# Recognition of Ribonuclease P Protein Component 1 by a Nanobody

The target was ribonuclease P protein component 1 from Thermogymnomonas acidicola, and the binder was a 126-residue nanobody, numbered here sequentially rather than by an antibody scheme.

Target sequence: MRNLRDYLDDLIGYHCEVVRSSNSALVGIGGKIVDETRNMVYIGSGRRVRAVPKGVVTLKISKPGREVYLKGPLLCYRPEDRLKESRRIERNLRRGGVNGN

Starting design: QVQLVESGGGLVQAGDSLRLSCAASGRTGSISSMAWFRQAPGKEREFVAAIFLSDGEPYYADSVRGRFTISKDNAKNTVNLRMNSLKSEDTAIYYCAALRLHGFIIPLNSDEYDYWGQGTQVTVSS

Predicted starting complex, target first:
């Protein structure tokens, strides 16, 4: 439940930082998420907005009282479609381990 | 029904290295990630490092990046923390934690983890 909520939340407005990427030039990009599409997150810092592909990064997301690392490939869906996709996202998260009682 | 046991703590001099180990037993197939936290006297537990068990990808707090290395030992259900260039501010009780289930998330907040070890003391003298 907790883990699923982090992947379902609207990300716009939270601070983030790219902490890992197959493209090393993206590592360290941080700022406020100002927009989001299926495959991209747009990060504002000062007057600049940088488009960062979700599929190749891990993001540190900072929310009030909480920080979390999320894998960007699992965020590759349109924000408005997150609720519709919730069952599929949940299944993908569960396949990362064996559910216990 | 997962037990975590830390080992490897001790008293060392500033600049030394130390290796902590966390052995997991019980229903370990239900764990998706493992992390190290530390707690200095009078402070809250703080995130140190974590690893996804599925792919071994490590993540570090800024204060330890470049000095500490987290890794997993596939054969032993063990996660290790190699601590190099130790400083007095690294003095703390180090706790191993595990998150049940649910894939590719690593929370930085200690209250989100499901299983905890008893802790091992690391003391760095000047």
């Amino acid at each position: 439940m907790r883990n699923l909520r982090d992947y379902l939340d609207d990300l716009i407005g939270y601070h983030c930082e790219v902490v890992r990427s197959s493209n090393s030039a993206l590592v360290g990009i941080g700022g406020k998420i100002v927009d989001e599409t299926r495959n991209m997150v747009y990060i504002g810092s000062g007057r600049r907005v940088r488009a960062v592909p979700k599929g190749v990064v891990t993001l540190k997301i900072s929310k009030p009282g909480r920080e979390v690392y999320l894998k960007g490939p699992l965020l590759c869906y349109r924000p408005e479609d997150r609720l519709k996709e919730s069952r599929r996202i949940e299944r993908n998260l569960r396949r990362g381990g064996v559910n216990g009682n | 029904q997962v037990q975590l046991v830390e080992s490897g703590g001790g008293l060392v001099q500033a600049g030394d290295s130390l290796r902590l180990s966390c052995a997991a037993s019980g229903r370990t197939g239900s764990i998706s990630s493992m992390a190290w936290f530390r707690q200095a006297p009078g402070k809250e537990r703080e995130f140190v490092a974590a690893i996804f068990l599925s792919d071994g990808e490590p993540y570090y707090a800024d204060s330890v990046r470049g000095r500490f290395t987290i890794s997993k030992d596939n054969a032993k259900n063990t996660v290790n923390l190699r601590m190099n260039s130790l400083k007095s501010e690294d003095t703390a009780i180090y706790y191993c934690a595990a998150l049940r289930l649910h894939g590719f998330i690593i929370p930085l907040n200690s209250d989100e983890y499901d299983y905890w070890g008893q802790g091992t003391q690391v003391t760095v003298s000047s």

None of these binders was made or tested; all structures and outcomes were computed.

The site centered on a target strand running from E67 to K71. The binder's CDR3 lay along it, with I106 and L108 pairing backbone to backbone with the target's Y69 and E67. From CDR2, Y59 rested against the target's V19, R20, T58 and Y69. Around this core, the binder's D55, E112 and D114 formed salt bridges with the target's K71, R66 and R2, respectively.

## 1. Positions 57, 59 and 106

Following three mutations, E to L at position 57, Y to F at position 59 and I to V at position 106, the complex was predicted to be less stable. In CDR2, E57 had only grazed the target's R20 and K71, while Y59 had been hydrogen-bonded to the target's T58. In CDR3, I106 had leaned on the target's Y69.

The variant removed a charge, a hydroxyl and a methylene group together. It could not be placed on the target with confidence, and no single mutation could be blamed. The starting design was kept.

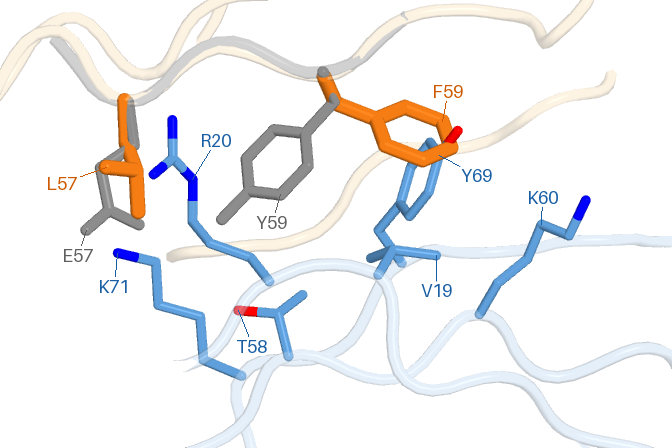
Y to F at position 59 and E to L at position 57, laid onto the earlier pose near the target's R20, T58 and Y69, with old side chains gray, new ones orange and target residues blue. Only one of the repeated predictions is pictured each time, with dashes for its possible hydrogen bonds; some don't hold up in repeat predictions, and the text doesn't count them.

## 2. Position 104

The mutation of F to L at position 104 was computed to be favorable for binding. The phenylalanine, in CDR3, had packed against the target's K71 and L74 and made a backbone hydrogen bond to its Y7. Leucine preserved all of this and also reached the target's L93.

A smaller, branched side chain may have fitted among these aliphatic groups more easily than a flat ring. Although the binder's E112 lost a backbone hydrogen bond to the target's R2, the variant became the best design so far.

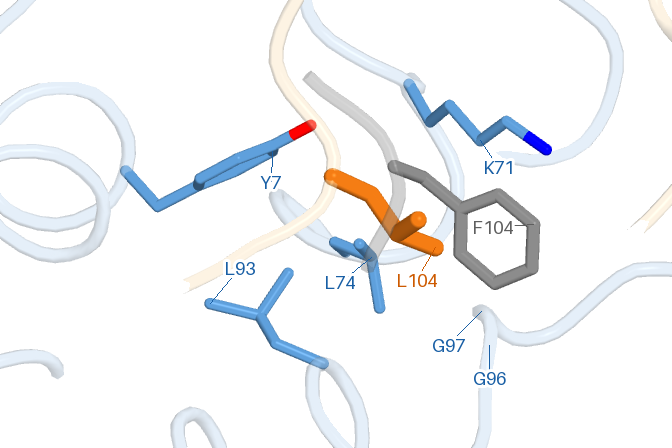
F to L at position 104, with the target's Y7, K71, L74 and L93.

## 3. Position 54

With S changed to D at position 54, recognition of the target was expected to improve. The serine, in CDR2, had merely brushed the target's G96. Aspartate formed a salt bridge with the target's K71, which the neighboring binder residue D55 already engaged.

A nearly idle position thus acquired a charge complementary to its surroundings, the likely source of the gain. The mutation was carried forward along with L104.

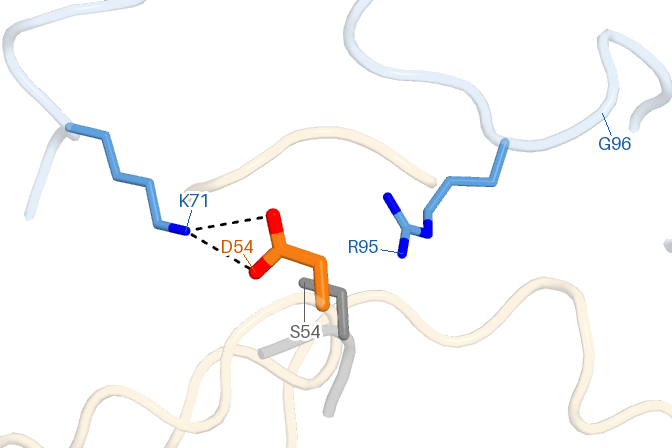
S to D at position 54, with the target's K71, R95 and G96.

## 4. Position 101

The variant with L to N at position 101 was predicted to be a roughly equivalent binder. Both side chains lay against the target's N3, and the adjacent CDR3 residue R100 gained a backbone hydrogen bond to that same asparagine.

Since a polar amide served about as well as a hydrocarbon of similar size, this contact probably owed little to hydrophobic burial. The mutation was not adopted.

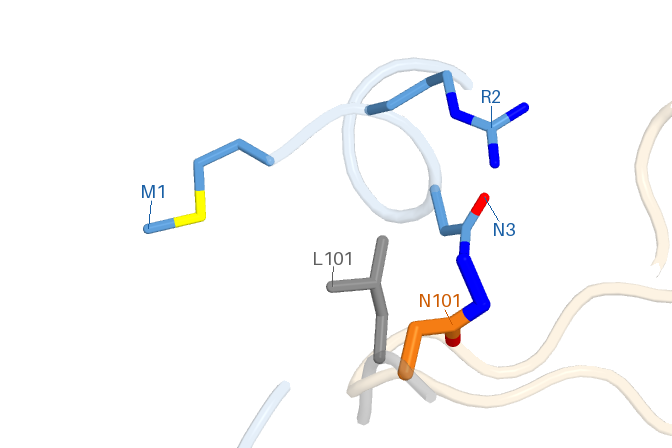
L to N at position 101, with the target's M1, R2 and N3.

## 5. Positions 59, 99 and 105

For Y to R at position 59, L to W at position 99 and I to V at position 105, modelling indicated severely impaired binding. The binder's Y59 had covered the surface formed by the target's V19, R20, T58 and Y69. In CDR3, L99 had scarcely met the target's N3, whereas I105 had nestled among its N3, Y7, V68 and L70.

No reliable pose emerged. Replacing an aromatic ring with a positive charge beside the target's R20 was a plausible liability, but the added bulk at 99 and the trimming at 105 could also have contributed. The variant was set aside.

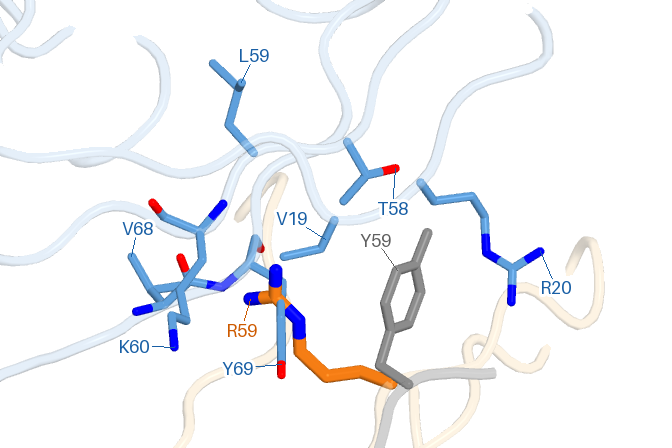
Y to R at position 59, laid onto the earlier pose near the target's V19, R20, T58 and Y69.

## 6. Positions 58, 101 and 112

The combination of P to V at position 58, L to F at position 101 and E to V at position 112 made predicted binding deteriorate sharply. The binder's P58 had lightly touched the target's R20, L101 had rested on its N3, and E112 had both packed against and formed a salt bridge with its R66.

Valine could not supply that charge pairing, and losing the proline may have loosened CDR2. With the variant's position on the target uncertain, these explanations could not be separated. None of the mutations was retained.

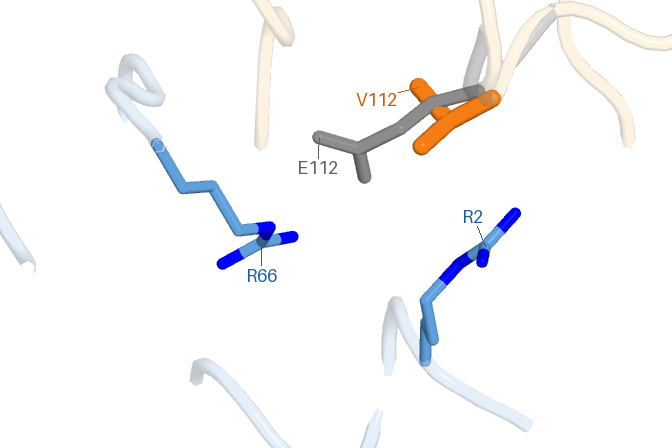
E to V at position 112, laid onto the earlier pose beside the target's R2 and R66.

## 7. Position 105

After I to V at position 105 alone, the modelled complex was less stable. Valine touched the same target residues as isoleucine had, namely N3, Y7, V68 and L70, so the pattern of contacts did not explain the loss.

Being shorter by a methylene group, valine may simply have filled this largely hydrophobic space less completely. Isoleucine stayed.

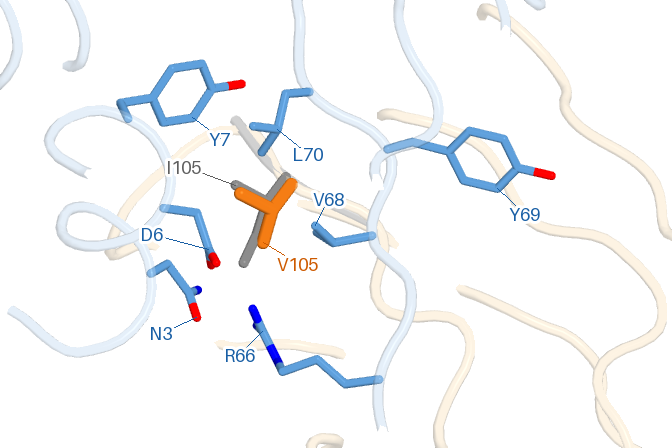
I to V at position 105, with the target's N3, Y7, V68 and L70.

## 8. Positions 30, 99 and 112

Together, S to A at position 30, L to Q at position 99 and E to N at position 112 were computed to be strongly unfavorable for binding. S30, in CDR1, had made no lasting contact with the target, and L99 only a marginal one with its N3. E112 had been paired with the target's R66.

The variant found no dependable placement and was dropped. Like variant 6, it had lost the acid at 112, which suggested that the salt bridge mattered, although neither variant tested that change by itself.

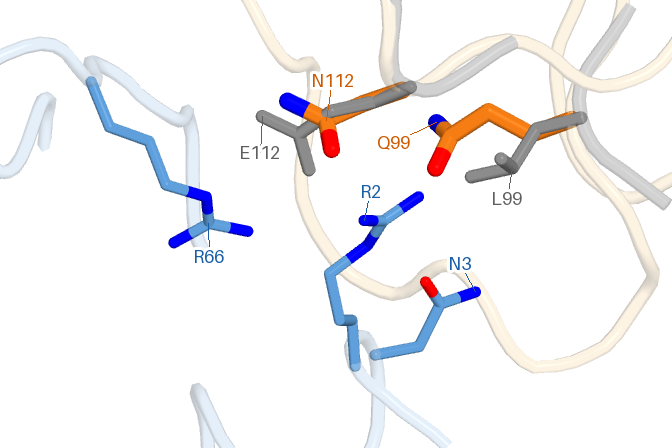
E to N at position 112 and L to Q at position 99, laid onto the earlier pose near the target's R2, N3 and R66.

## 9. Position 30

With S replaced by G at position 30, recognition of the target was expected to continue essentially unaltered. Neither residue held a steady contact with the target. Removing a small side chain outside the interface apparently offered nothing and cost nothing, and serine remained.

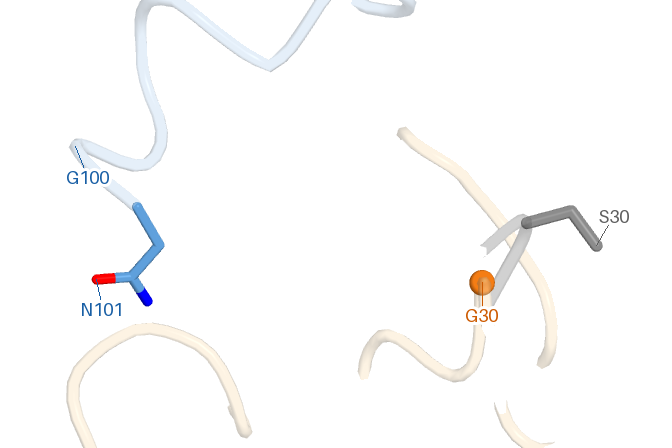
S to G at position 30, with the target's G100 and N101.

## 10. Position 101

The variant bearing L to W at position 101 was judged about equivalent in predicted binding. Leucine had packed against the target's N3, whereas the much larger indole lay against the target's L93.

One contact was exchanged for another without evident profit. Taken with variant 4, this suggested a permissive position, where leucine, asparagine and tryptophan all served similarly. The best design so far was unchanged.

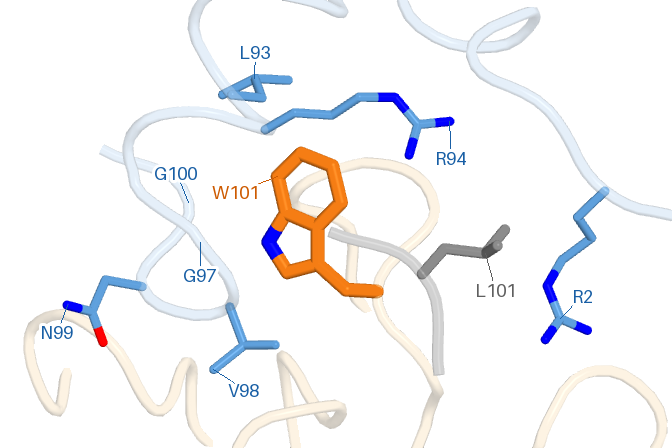
L to W at position 101, with the target's R2, L93 and R94.

## 11. Positions 52, 55 and 106

Modelling of F to E at position 52, D to R at position 55 and I to V at position 106 pointed to greatly impaired binding. The binder's F52 had packed against the target's K71, and D55 had formed a salt bridge with it. I106 had lain on the target's Y69 while pairing with its backbone.

No convincing pose was obtained. Arginine would have brought a like charge toward the lysine, glutamate would have removed its aromatic cover, and valine would have offered the tyrosine less surface. Any of these could have mattered, and all were discarded.

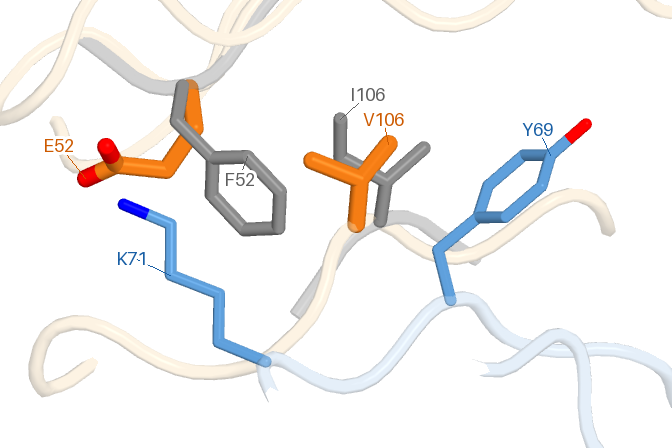
I to V at position 106 and F to E at position 52, laid onto the earlier pose beside the target's Y69 and K71.

## 12. Position 59

On its own, Y to F at position 59 caused a steep deterioration in predicted binding. Tyrosine had combined packing against the target's V19, R20, T58 and Y69 with a hydrogen bond to T58. Phenylalanine lacked only the hydroxyl, yet the binder could no longer be confidently positioned.

The ring alone was evidently insufficient, and the hydroxyl probably anchored it at the threonine. This agreed with variants 1 and 5, which had also replaced the tyrosine. Y59 was kept.

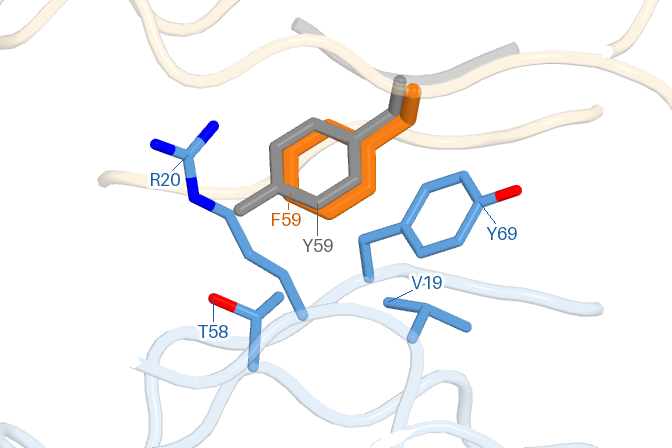
Y to F at position 59, with the target's V19, R20, T58 and Y69.

## 13. Positions 53, 57 and 104

Following L to W at position 53, E to N at position 57 and L to G at position 104, the complex was predicted to be far more stable. Position 53, in CDR2, had no steady target contact before or after. At 57, asparagine still packed against the target's R20 but gave up the salt bridge that glutamate had been making in the best design so far. At 104, glycine surrendered leucine's packing and its hydrogen bond to the target's Y7, and instead paired backbone to backbone with the target's K71.

The pose shifted. The binder's S32 met the target's R94, and its L99 and H102 met the target's L4, while I105 left the target's N3, Y7 and V68. Removing the side chain at 104 may have let CDR3 approach the strand and extend its pairing, but no mutation was isolated. All three were carried forward.

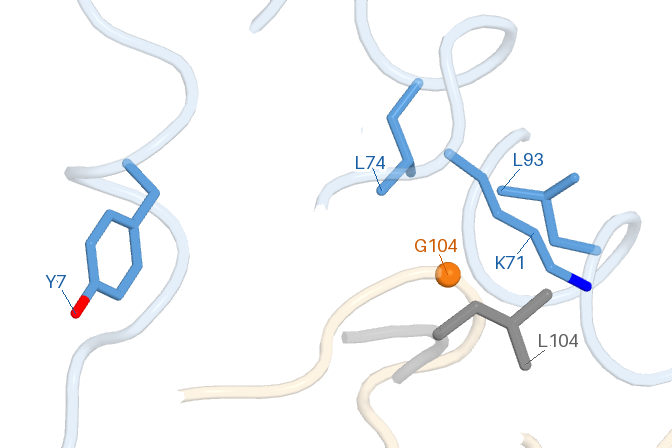
L to G at position 104, with the target's Y7, K71, L74 and L93.

## 14. Position 103

The mutation of G to E at position 103 was computed to be highly unfavorable for binding. This CDR3 glycine had made a backbone hydrogen bond to E90, in a helix of the target. With glutamate, no trustworthy pose remained.

An acidic side chain so near E90 would be expected to repel it, and might also have crowded the loop or restricted its backbone. Glycine was retained.

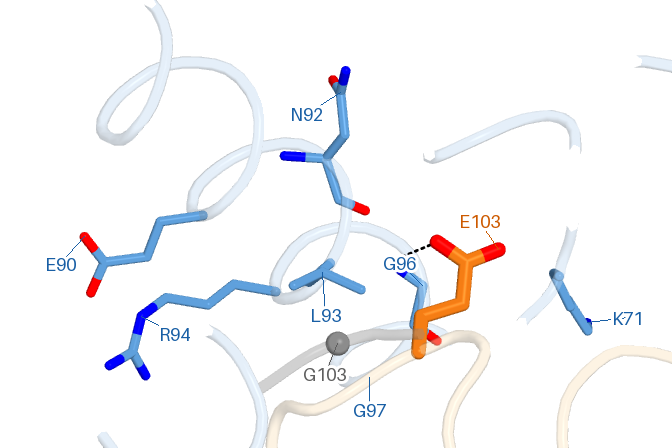
G to E at position 103, with the target's K71, E90, L93 and R94.

## 15. Position 54

With D changed to E at position 54, recognition of the target was expected to deteriorate greatly. In the shifted pose, aspartate had kept its salt bridge with the target's K71 and also packed against the target's L93 and R94. The glutamate variant could not be reliably placed.

Because the charge was conserved, length was the probable difficulty: an extra methylene may have pushed the carboxylate out of position in a confined space. Aspartate stayed.

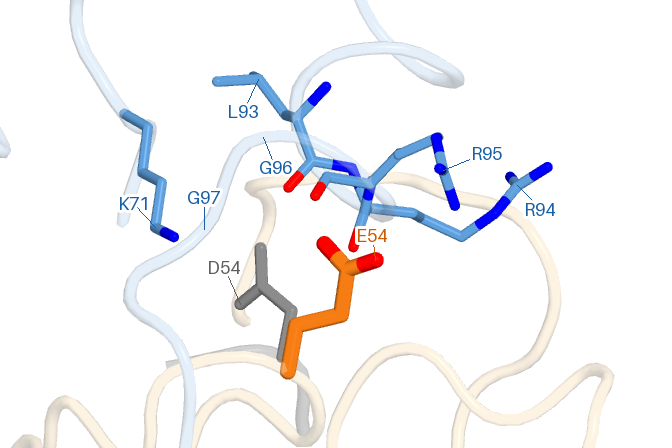
D to E at position 54, laid onto the earlier pose near the target's K71, L93 and R94.

## 16. Position 57

The variant with N to G at position 57 was predicted to be a much poorer binder. Asparagine had packed against the target's R20, whereas glycine made a backbone hydrogen bond to it. Farther away, the binder's S32 lost the target's R94, and H102 and G103 lost their backbone hydrogen bonds to the target's E90.

A more flexible CDR2 may have changed how the whole binder sat, so that a local bond came at the expense of contacts with the helix. The mutation was not kept.

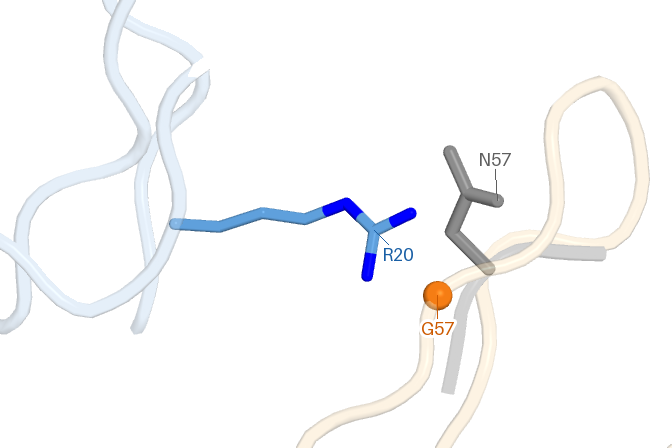
N to G at position 57, with the target's R20.

## 17. Positions 32, 54 and 104

For S to I at position 32, D to N at position 54 and G to S at position 104, the calculations indicated heavily impaired binding. The binder's S32, in CDR1, had touched the target's R94. D54 had formed a salt bridge with the target's K71, and G104 had paired with that lysine's backbone.

The variant neutralized the acid and added bulk at two close approaches. Its pose was unresolved, so the responsibility could not be apportioned, and it was set aside.

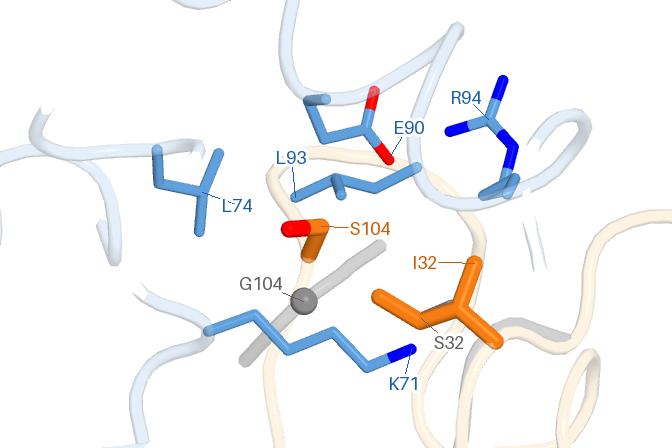
G to S at position 104 and S to I at position 32, laid onto the earlier pose near the target's K71, E90 and R94.

## The best design and what the target favored

Variant 13 was the best design overall, with a confidently modelled interface and far better predicted binding than the start. It carried W53, D54, N57 and G104.

Final design: QVQLVESGGGLVQAGDSLRLSCAASGRTGSISSMAWFRQAPGKEREFVAAIFWDDGNPYYADSVRGRFTISKDNAKNTVNLRMNSLKSEDTAIYYCAALRLHGGIIPLNSDEYDYWGQGTQVTVSS

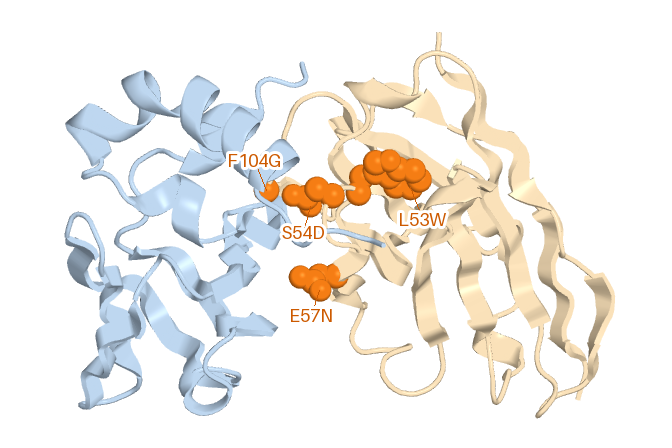
The whole final complex, with the target pale blue, the binder pale orange and the side chains that differ from the start as orange spheres.

The predictions favored a CDR3 that paired with the target's strand, through G104, I106 and L108 to K71, Y69 and E67, respectively. Within that loop, glycine at 103 suited the approach to the target's E90, and isoleucine at 105 finally lay against the target's L4, L70 and L74. Leucine surpassed phenylalanine at 104, and glycine appeared there in the best design, though only alongside other mutations.

In CDR2, the predictions favored tyrosine at 59 for both its ring and its hydroxyl, a short acid at 54 facing the target's K71, and asparagine over glycine at 57 beside its R20. The binder's F52 and D55 at K71, E112 at R66 and D114 at R2 completed the modelled interface, although their individual worth was not established. Positions 30 and 101 tolerated the single changes tried before the pose shifted.

The changes to avoid, by these predictions, were removing the hydroxyl at 59, lengthening the acid at 54, placing glutamate at 103 or glycine at 57 and, at least in the earlier pose, shortening the side chain at 105.